# Substitutions in a minibinder against bacterial ferredoxin

Target, bacterial ferredoxin: MSPANRIEITVDRALCIGSGDCVDTAPDVFQLDDEDKAVVVDADGAPLEDVIAAAGNCPVAAIFVVGEDGDLYP

Starting binder: GPSGKKLSKLSAEELRRLFIEFFKNNAEKYAPYVKDGVSLEEFERKLAYIYRDFFRALLDEGYELDKKSVKRFHRSMNGPFDEKKMEELKRLLQ

Predicted complex (target, then binder):
Amino acid sequence: MSPANRIEITVDRALCIGSGDCVDTAPDVFQLDDEDKAVVVDADGAPLEDVIAAAGNCPVAAIFVVGEDGDLYP
Amino acid sequence: GPSGKKLSKLSAEELRRLFIEFFKNNAEKYAPYVKDGVSLEEFERKLAYIYRDFFRALLDEGYELDKKSVKRFHRSMNGPFDEKKMEELKRLLQ
């Protein structure tokens, strides 16, 4: 079954500094792994607006959100 | 020349200067982001794109990114964006 948001979320691990801002914003979508890097645990874990807000709170802009019609964030 | 570049060795002013140089060197790409008619909300998202490009360029040059240095950079850029930051960036491209 496809995710309800019909989106692809990518975290650039090289850019990710483990700040945790995305997890604080959307903890059901993002979590930090054992290396303090953000990973997507459930792309459907929050409404699209909250996914975008979580991506926007990343201080290095390491998170991309792409929808069916193109880039949603940035 | 330096080997093993570390952002932690740079002051906030030096980080800001690196960003300004990067931004000006990419003026053609970023001029549309700061033109008249761009809302503050749209500018905020475009600025995130510019910052990502900047941090990627630093990684490509061999810098290591750390939480403290990134936070120091954002403080040097006066935290969240506002109309003053947008006007400052517009001025840099003239």

All structures and effects are computed, so each verdict reflects a modelled interface rather than a measurement.

## 1. R52K/F55Y/V70L

Against the starting design, which is the first template, R52K/F55Y/V70L is predicted to be strongly deleterious. In the template, binder Arg52 on helix 2 lies against target Leu15, Ala61 and Phe64, while binder Phe55 and Val70 both meet target Val60. The candidate has no reliable placement, and the effects of its substitutions cannot be separated.

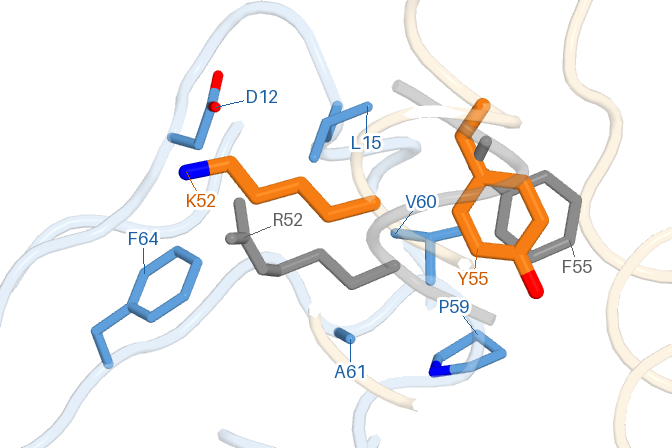
R52K/F55Y near target Leu15, Val60 and Phe64, with old side chains gray, new ones orange and target residues blue. Throughout, dashed lines are the polar contacts of just the one model drawn; only those that persist from model to model count as bonds in the text.

## 2. F55Y

F55Y alone is expected to give a weaker binder. Tyrosine adds a hydroxyl to the ring that rests on target Val60, and this nonpolar patch may accommodate it poorly. The modelled complex is too uncertain to confirm that.

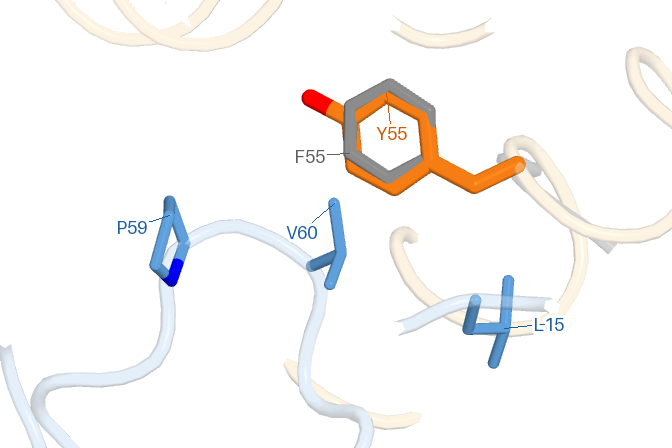
F55Y beside target Leu15, Pro59 and Val60.

## 3. R52F/K67Y/V70Y/H74I

A much weaker binder is predicted for R52F/K67Y/V70Y/H74I. On the template's helix 3, Lys67 and His74 hydrogen-bond to the backbones of target Gly18 and Pro59, and binder Val70 fits against target Ile17, Pro59 and Val60. No dependable complex forms, possibly through added bulk and lost hydrogen bonds.

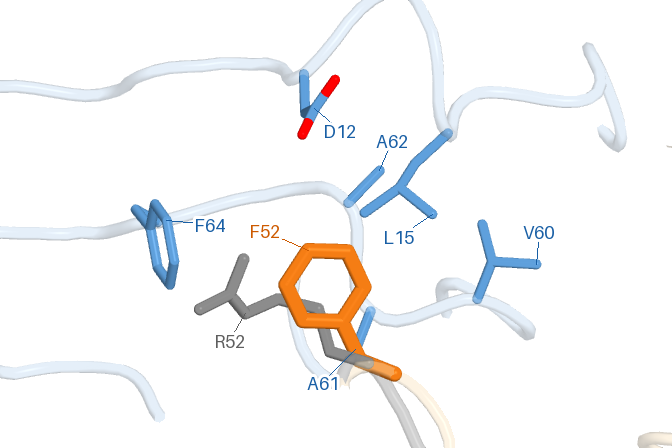
R52F superimposed on the template's pose, near target Leu15, Ala61 and Phe64.

## 4. R56D

R56D is predicted to be deleterious. Binder Arg56 on helix 2 forms a salt bridge with target Asp12. The new contacts are uncertain, but aspartate probably replaces that attraction with repulsion.

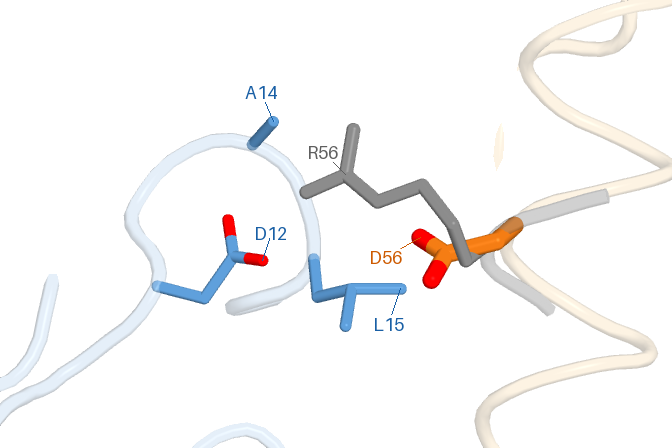
R56D with target Asp12, Ala14 and Leu15.

## 5. R52E/F55M/L59F

The R52E/F55M/L59F candidate is expected to be a far weaker binder. It reverses the charge at binder position 52, removes the ring beside target Val60, and enlarges binder Leu59, which touches target Ala14 and Leu15. Without a trustworthy pose, any of these could be responsible.

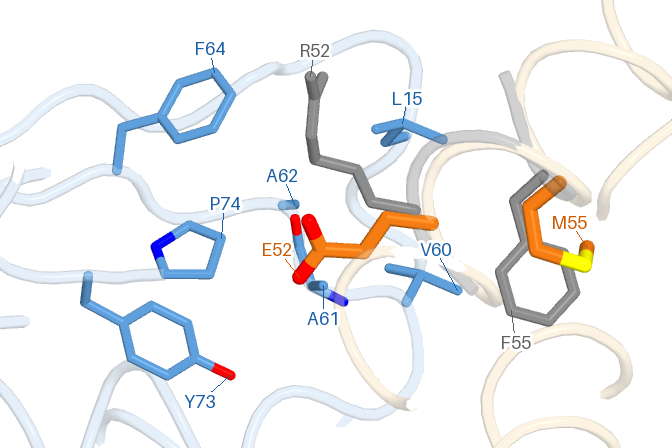
R52E/F55M overlaid on the template's pose, near target Leu15, Val60 and Phe64.

## 6. A48I

A48I is predicted to be beneficial. Binder Ala48 on helix 2 only grazes target Ala61 and Tyr73, whereas isoleucine packs against target Tyr73 and Pro74, plausibly filling a gap beside their rings. Binder Arg52 gains a hydrogen bond to the target Ala61 backbone, while binder Lys67 leaves target Ile17 and shifts its backbone bond from Gly18 to Ser19. This candidate becomes the template.

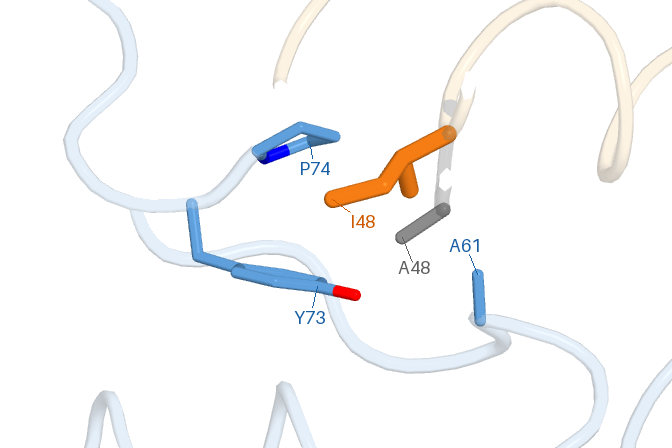
A48I beside target Ala61, Tyr73 and Pro74.

## 7. I48A/S76A/P80I/M86L

I48A/S76A/P80I/M86L is expected to weaken binding. Alanine at binder position 48 still reaches target Pro74 but loses Tyr73, and the other substituted sites make no lasting target contact. The reversal is the likeliest cause, given candidate 6, though the others may contribute.

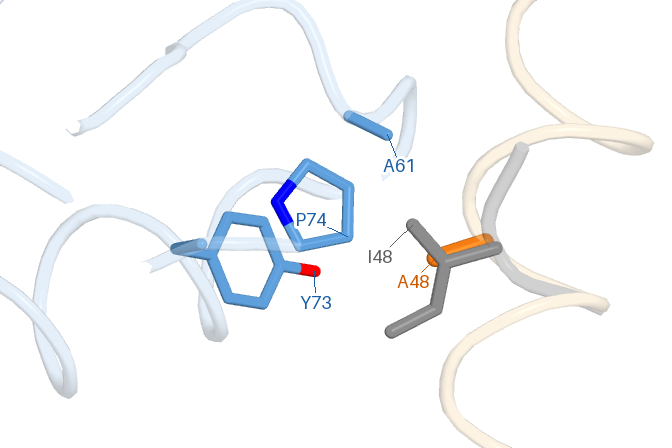
I48A with target Ala61, Tyr73 and Pro74.

## 8. S8A/E44K/I48P/Y49R

The predicted effect of S8A/E44K/I48P/Y49R is deleterious. Binder Pro48 retains contact with target Tyr73 and Pro74, and binder Arg49 replaces the tyrosine's hydrogen bond to target Asp71 with a salt bridge. However, binder Arg52 loses its bond to target Ala61, and binder Lys67 returns to its earlier contacts. Proline may distort helix 2, but its effect is not isolated.

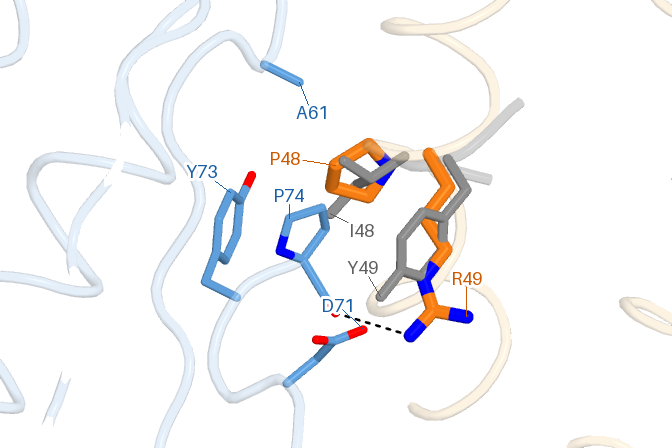
I48P/Y49R near target Asp71, Tyr73 and Pro74.

## 9. Y49V/F55Y/R56E/K71Q

With Y49V/F55Y/R56E/K71Q, a weaker binder is expected. Binder Val49 cannot hydrogen-bond to target Asp71, binder Gln71 loses the lysine's salt bridge to target Asp21, and binder Glu56 puts negative charge near target Asp12. Binder Tyr55 still meets target Val60, and binder Lys67 takes over the bridge to Asp21, apparently without making up the losses.

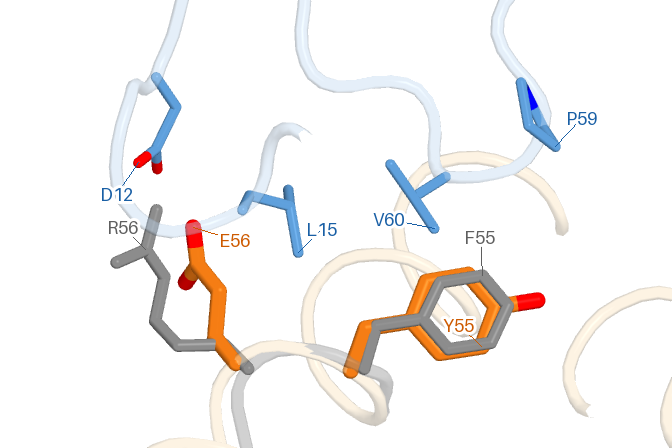
F55Y/R56E near target Asp12, Leu15 and Val60.

## 10. Y49H/R52G/H74I

Y49H/R52G/H74I is predicted to be highly deleterious. All three original residues hydrogen-bond to the target, and the candidate cannot be placed with confidence. Glycine removes the whole side chain of binder Arg52 and may also loosen helix 2.

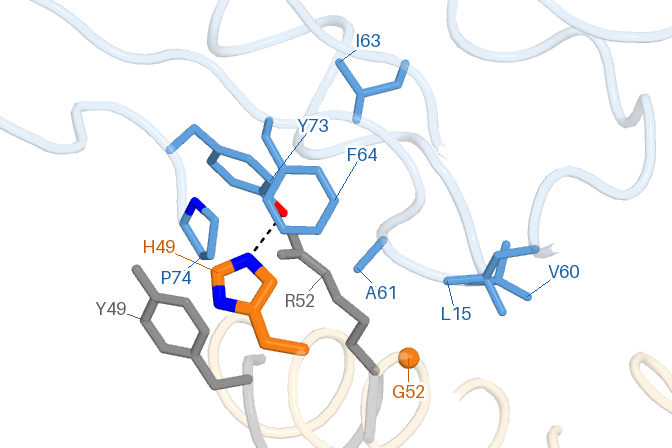
Y49H/R52G near target Ala61, Phe64 and Pro74.

## 11. R45E/R52L/R56V/K71R

Much weaker binding is expected from R45E/R52L/R56V/K71R. In the template, Arg45 hydrogen-bonds to the backbones of target Asp71 and Pro74. Removing it along with binder Arg52 and Arg56 strips hydrogen-bond donors and positive charge from helix 2, which may explain why no convincing complex emerges.

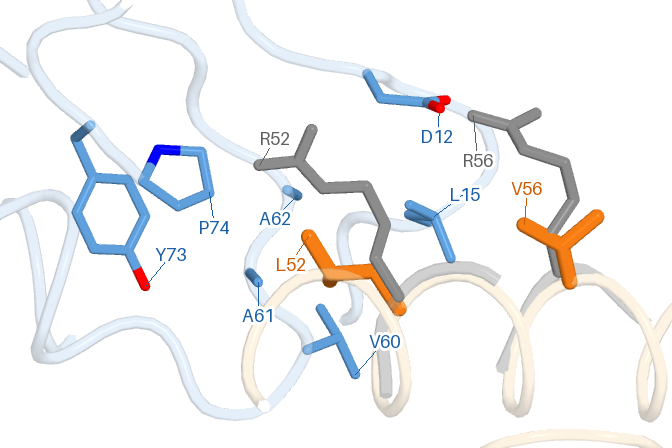
R52L/R56V superimposed on the template's pose, near target Asp12, Leu15 and Ala61.

## 12. F22H

F22H is predicted to be neutral. Neither residue at this helix 1 position contacts the target consistently, and the template is unchanged.

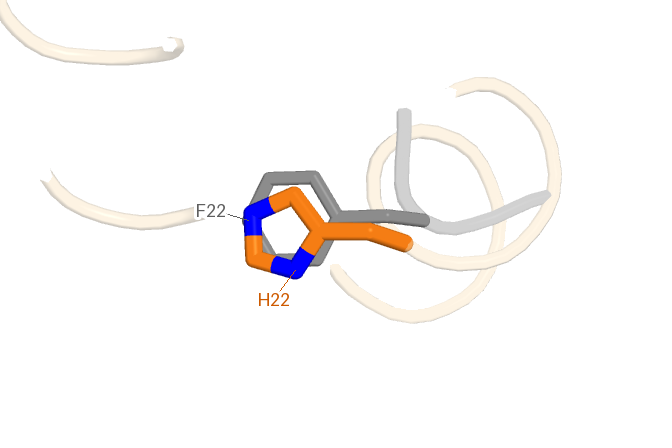
F22H, with no target residue close enough to draw.

## 13. K5R/F22H/V38I

K5R/F22H/V38I is expected to yield a stronger binder and becomes the template. Binder positions 5 and 38 lie in loops, and none of the three sites steadily touches the target before or after. The contacts do not explain the gain.

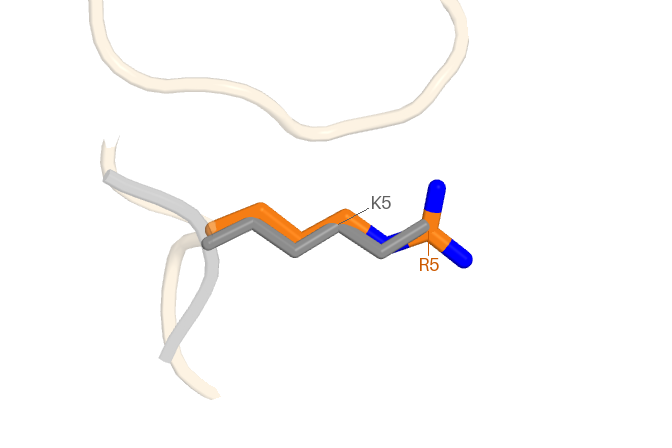
K5R, with no target residue nearby.

## 14. R45I

The prediction for R45I is neutral, so it is not carried forward. Isoleucine keeps the packing against target Pro74 but loses the hydrogen bond to its backbone. Binder Tyr49 and Arg52 also lose bonds to target Asp71 and Ile63, perhaps offset by new packing from binder Arg52 and Leu65.

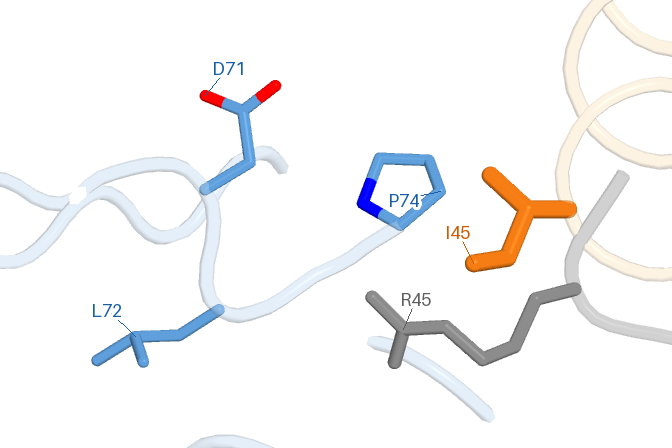
R45I beside target Asp71, Leu72 and Pro74.

## 15. R45Y/R52Y/L65F/H74T

R45Y/R52Y/L65F/H74T is predicted to be strongly deleterious. Binder Tyr52 packs broadly and hydrogen-bonds to target Asp12, but loses the arginine's bonds to the backbones of target Ala61 and Ile63. Binder Tyr45 only brushes the target. These losses may outweigh the closer packing of binder Phe65 against target Leu15 and Ile17, even though binder Thr74 keeps the bond to target Pro59.

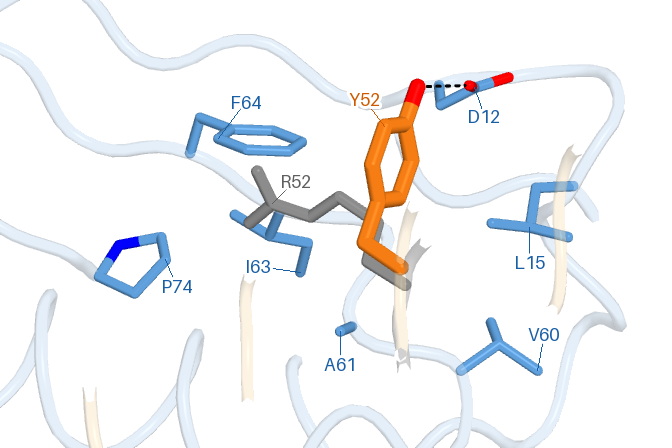
R52Y among target Asp12, Leu15, Ala61, Ile63 and Phe64.

## 16. R52W/R56L/K67I/V70M

R52W/R56L/K67I/V70M is expected to make a far weaker binder, and its placement is unreliable. The hydrophobic replacements cannot reproduce the salt bridge from binder Arg56 to target Asp12 or the bond from binder Lys67 to the target Ser19 backbone. Tryptophan and methionine may also crowd the interface.

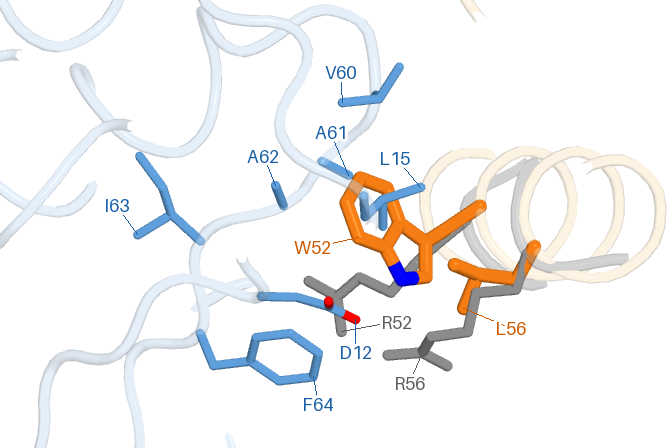
R52W/R56L overlaid on the template's pose, near target Asp12, Leu15 and Phe64.

## 17. R17A/K29R/E44K/K46D

A beneficial effect is predicted for R17A/K29R/E44K/K46D, which becomes the template. These sites on binder helices 1 and 2 make no persistent target contact in either form. Binder Arg52 gains packing against target Leu15, suggesting an indirect effect that cannot be assigned to one substitution.

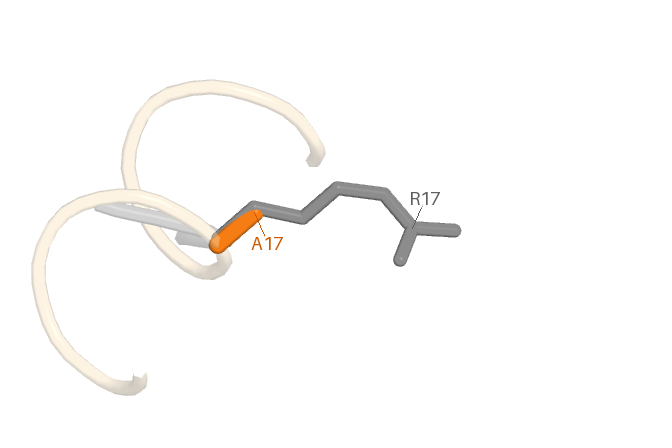
R17A, with no target residue in range.

## 18. A57S/P80Y/K90R

A57S/P80Y/K90R is predicted to be highly deleterious. Neither the old nor the new residues, in binder helix 2, a loop and helix 4, hold a target contact, so the contacts leave this loss unexplained.

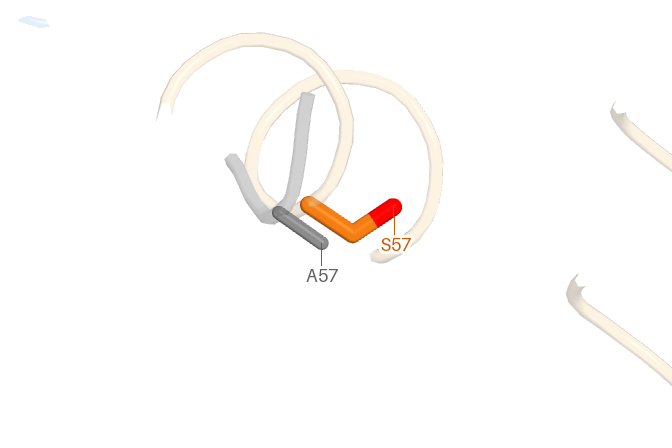
A57S, with no target residue near enough to show.

## Final design and target preferences

Candidate 17 is the best design and is expected to be a much stronger binder than the start. It carries K5R/R17A/F22H/K29R/V38I/E44K/K46D/A48I, and its interface is modelled with confidence.

Final binder: GPSGRKLSKLSAEELRALFIEHFKNNAERYAPYVKDGISLEEFKRDLIYIYRDFFRALLDEGYELDKKSVKRFHRSMNGPFDEKKMEELKRLLQ

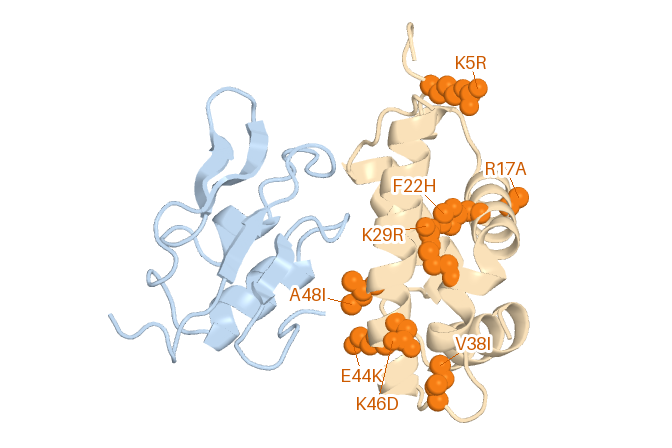
The final complex, with the target pale blue, the binder pale orange and side chains that differ from the start as orange spheres.

The predictions favor a binder whose helix 2 combines nonpolar packing with well-placed positive charge. Single substitutions support a larger hydrophobic residue, Ile48, against target Tyr73 and Pro74, a plain aromatic ring, Phe55, against target Val60, and a basic residue, Arg56, opposite target Asp12. Binder Arg52 both packs against target Leu15, Ala61 and Phe64 and bonds to the target backbone. Every candidate replacing it is predicted to be much weaker, although none changes it alone.

Other contacts have less direct support. Binder Tyr49, Lys67 and His74 supply polar links to target Asp71, Asp21 and the Pro59 backbone, while aliphatic binder Leu59, Leu65 and Val70 cover target Leu15, Ile17, Pro59 and Val60. Binder position 45 accepts arginine or isoleucine.

In the binder, the predictions disfavor an acid at position 56, tyrosine at 55, alanine or possibly proline at 48, and wholesale exchange of polar contacts for hydrophobic bulk. Substitutions without target contacts shift predicted binding in both directions and should not be assumed harmless.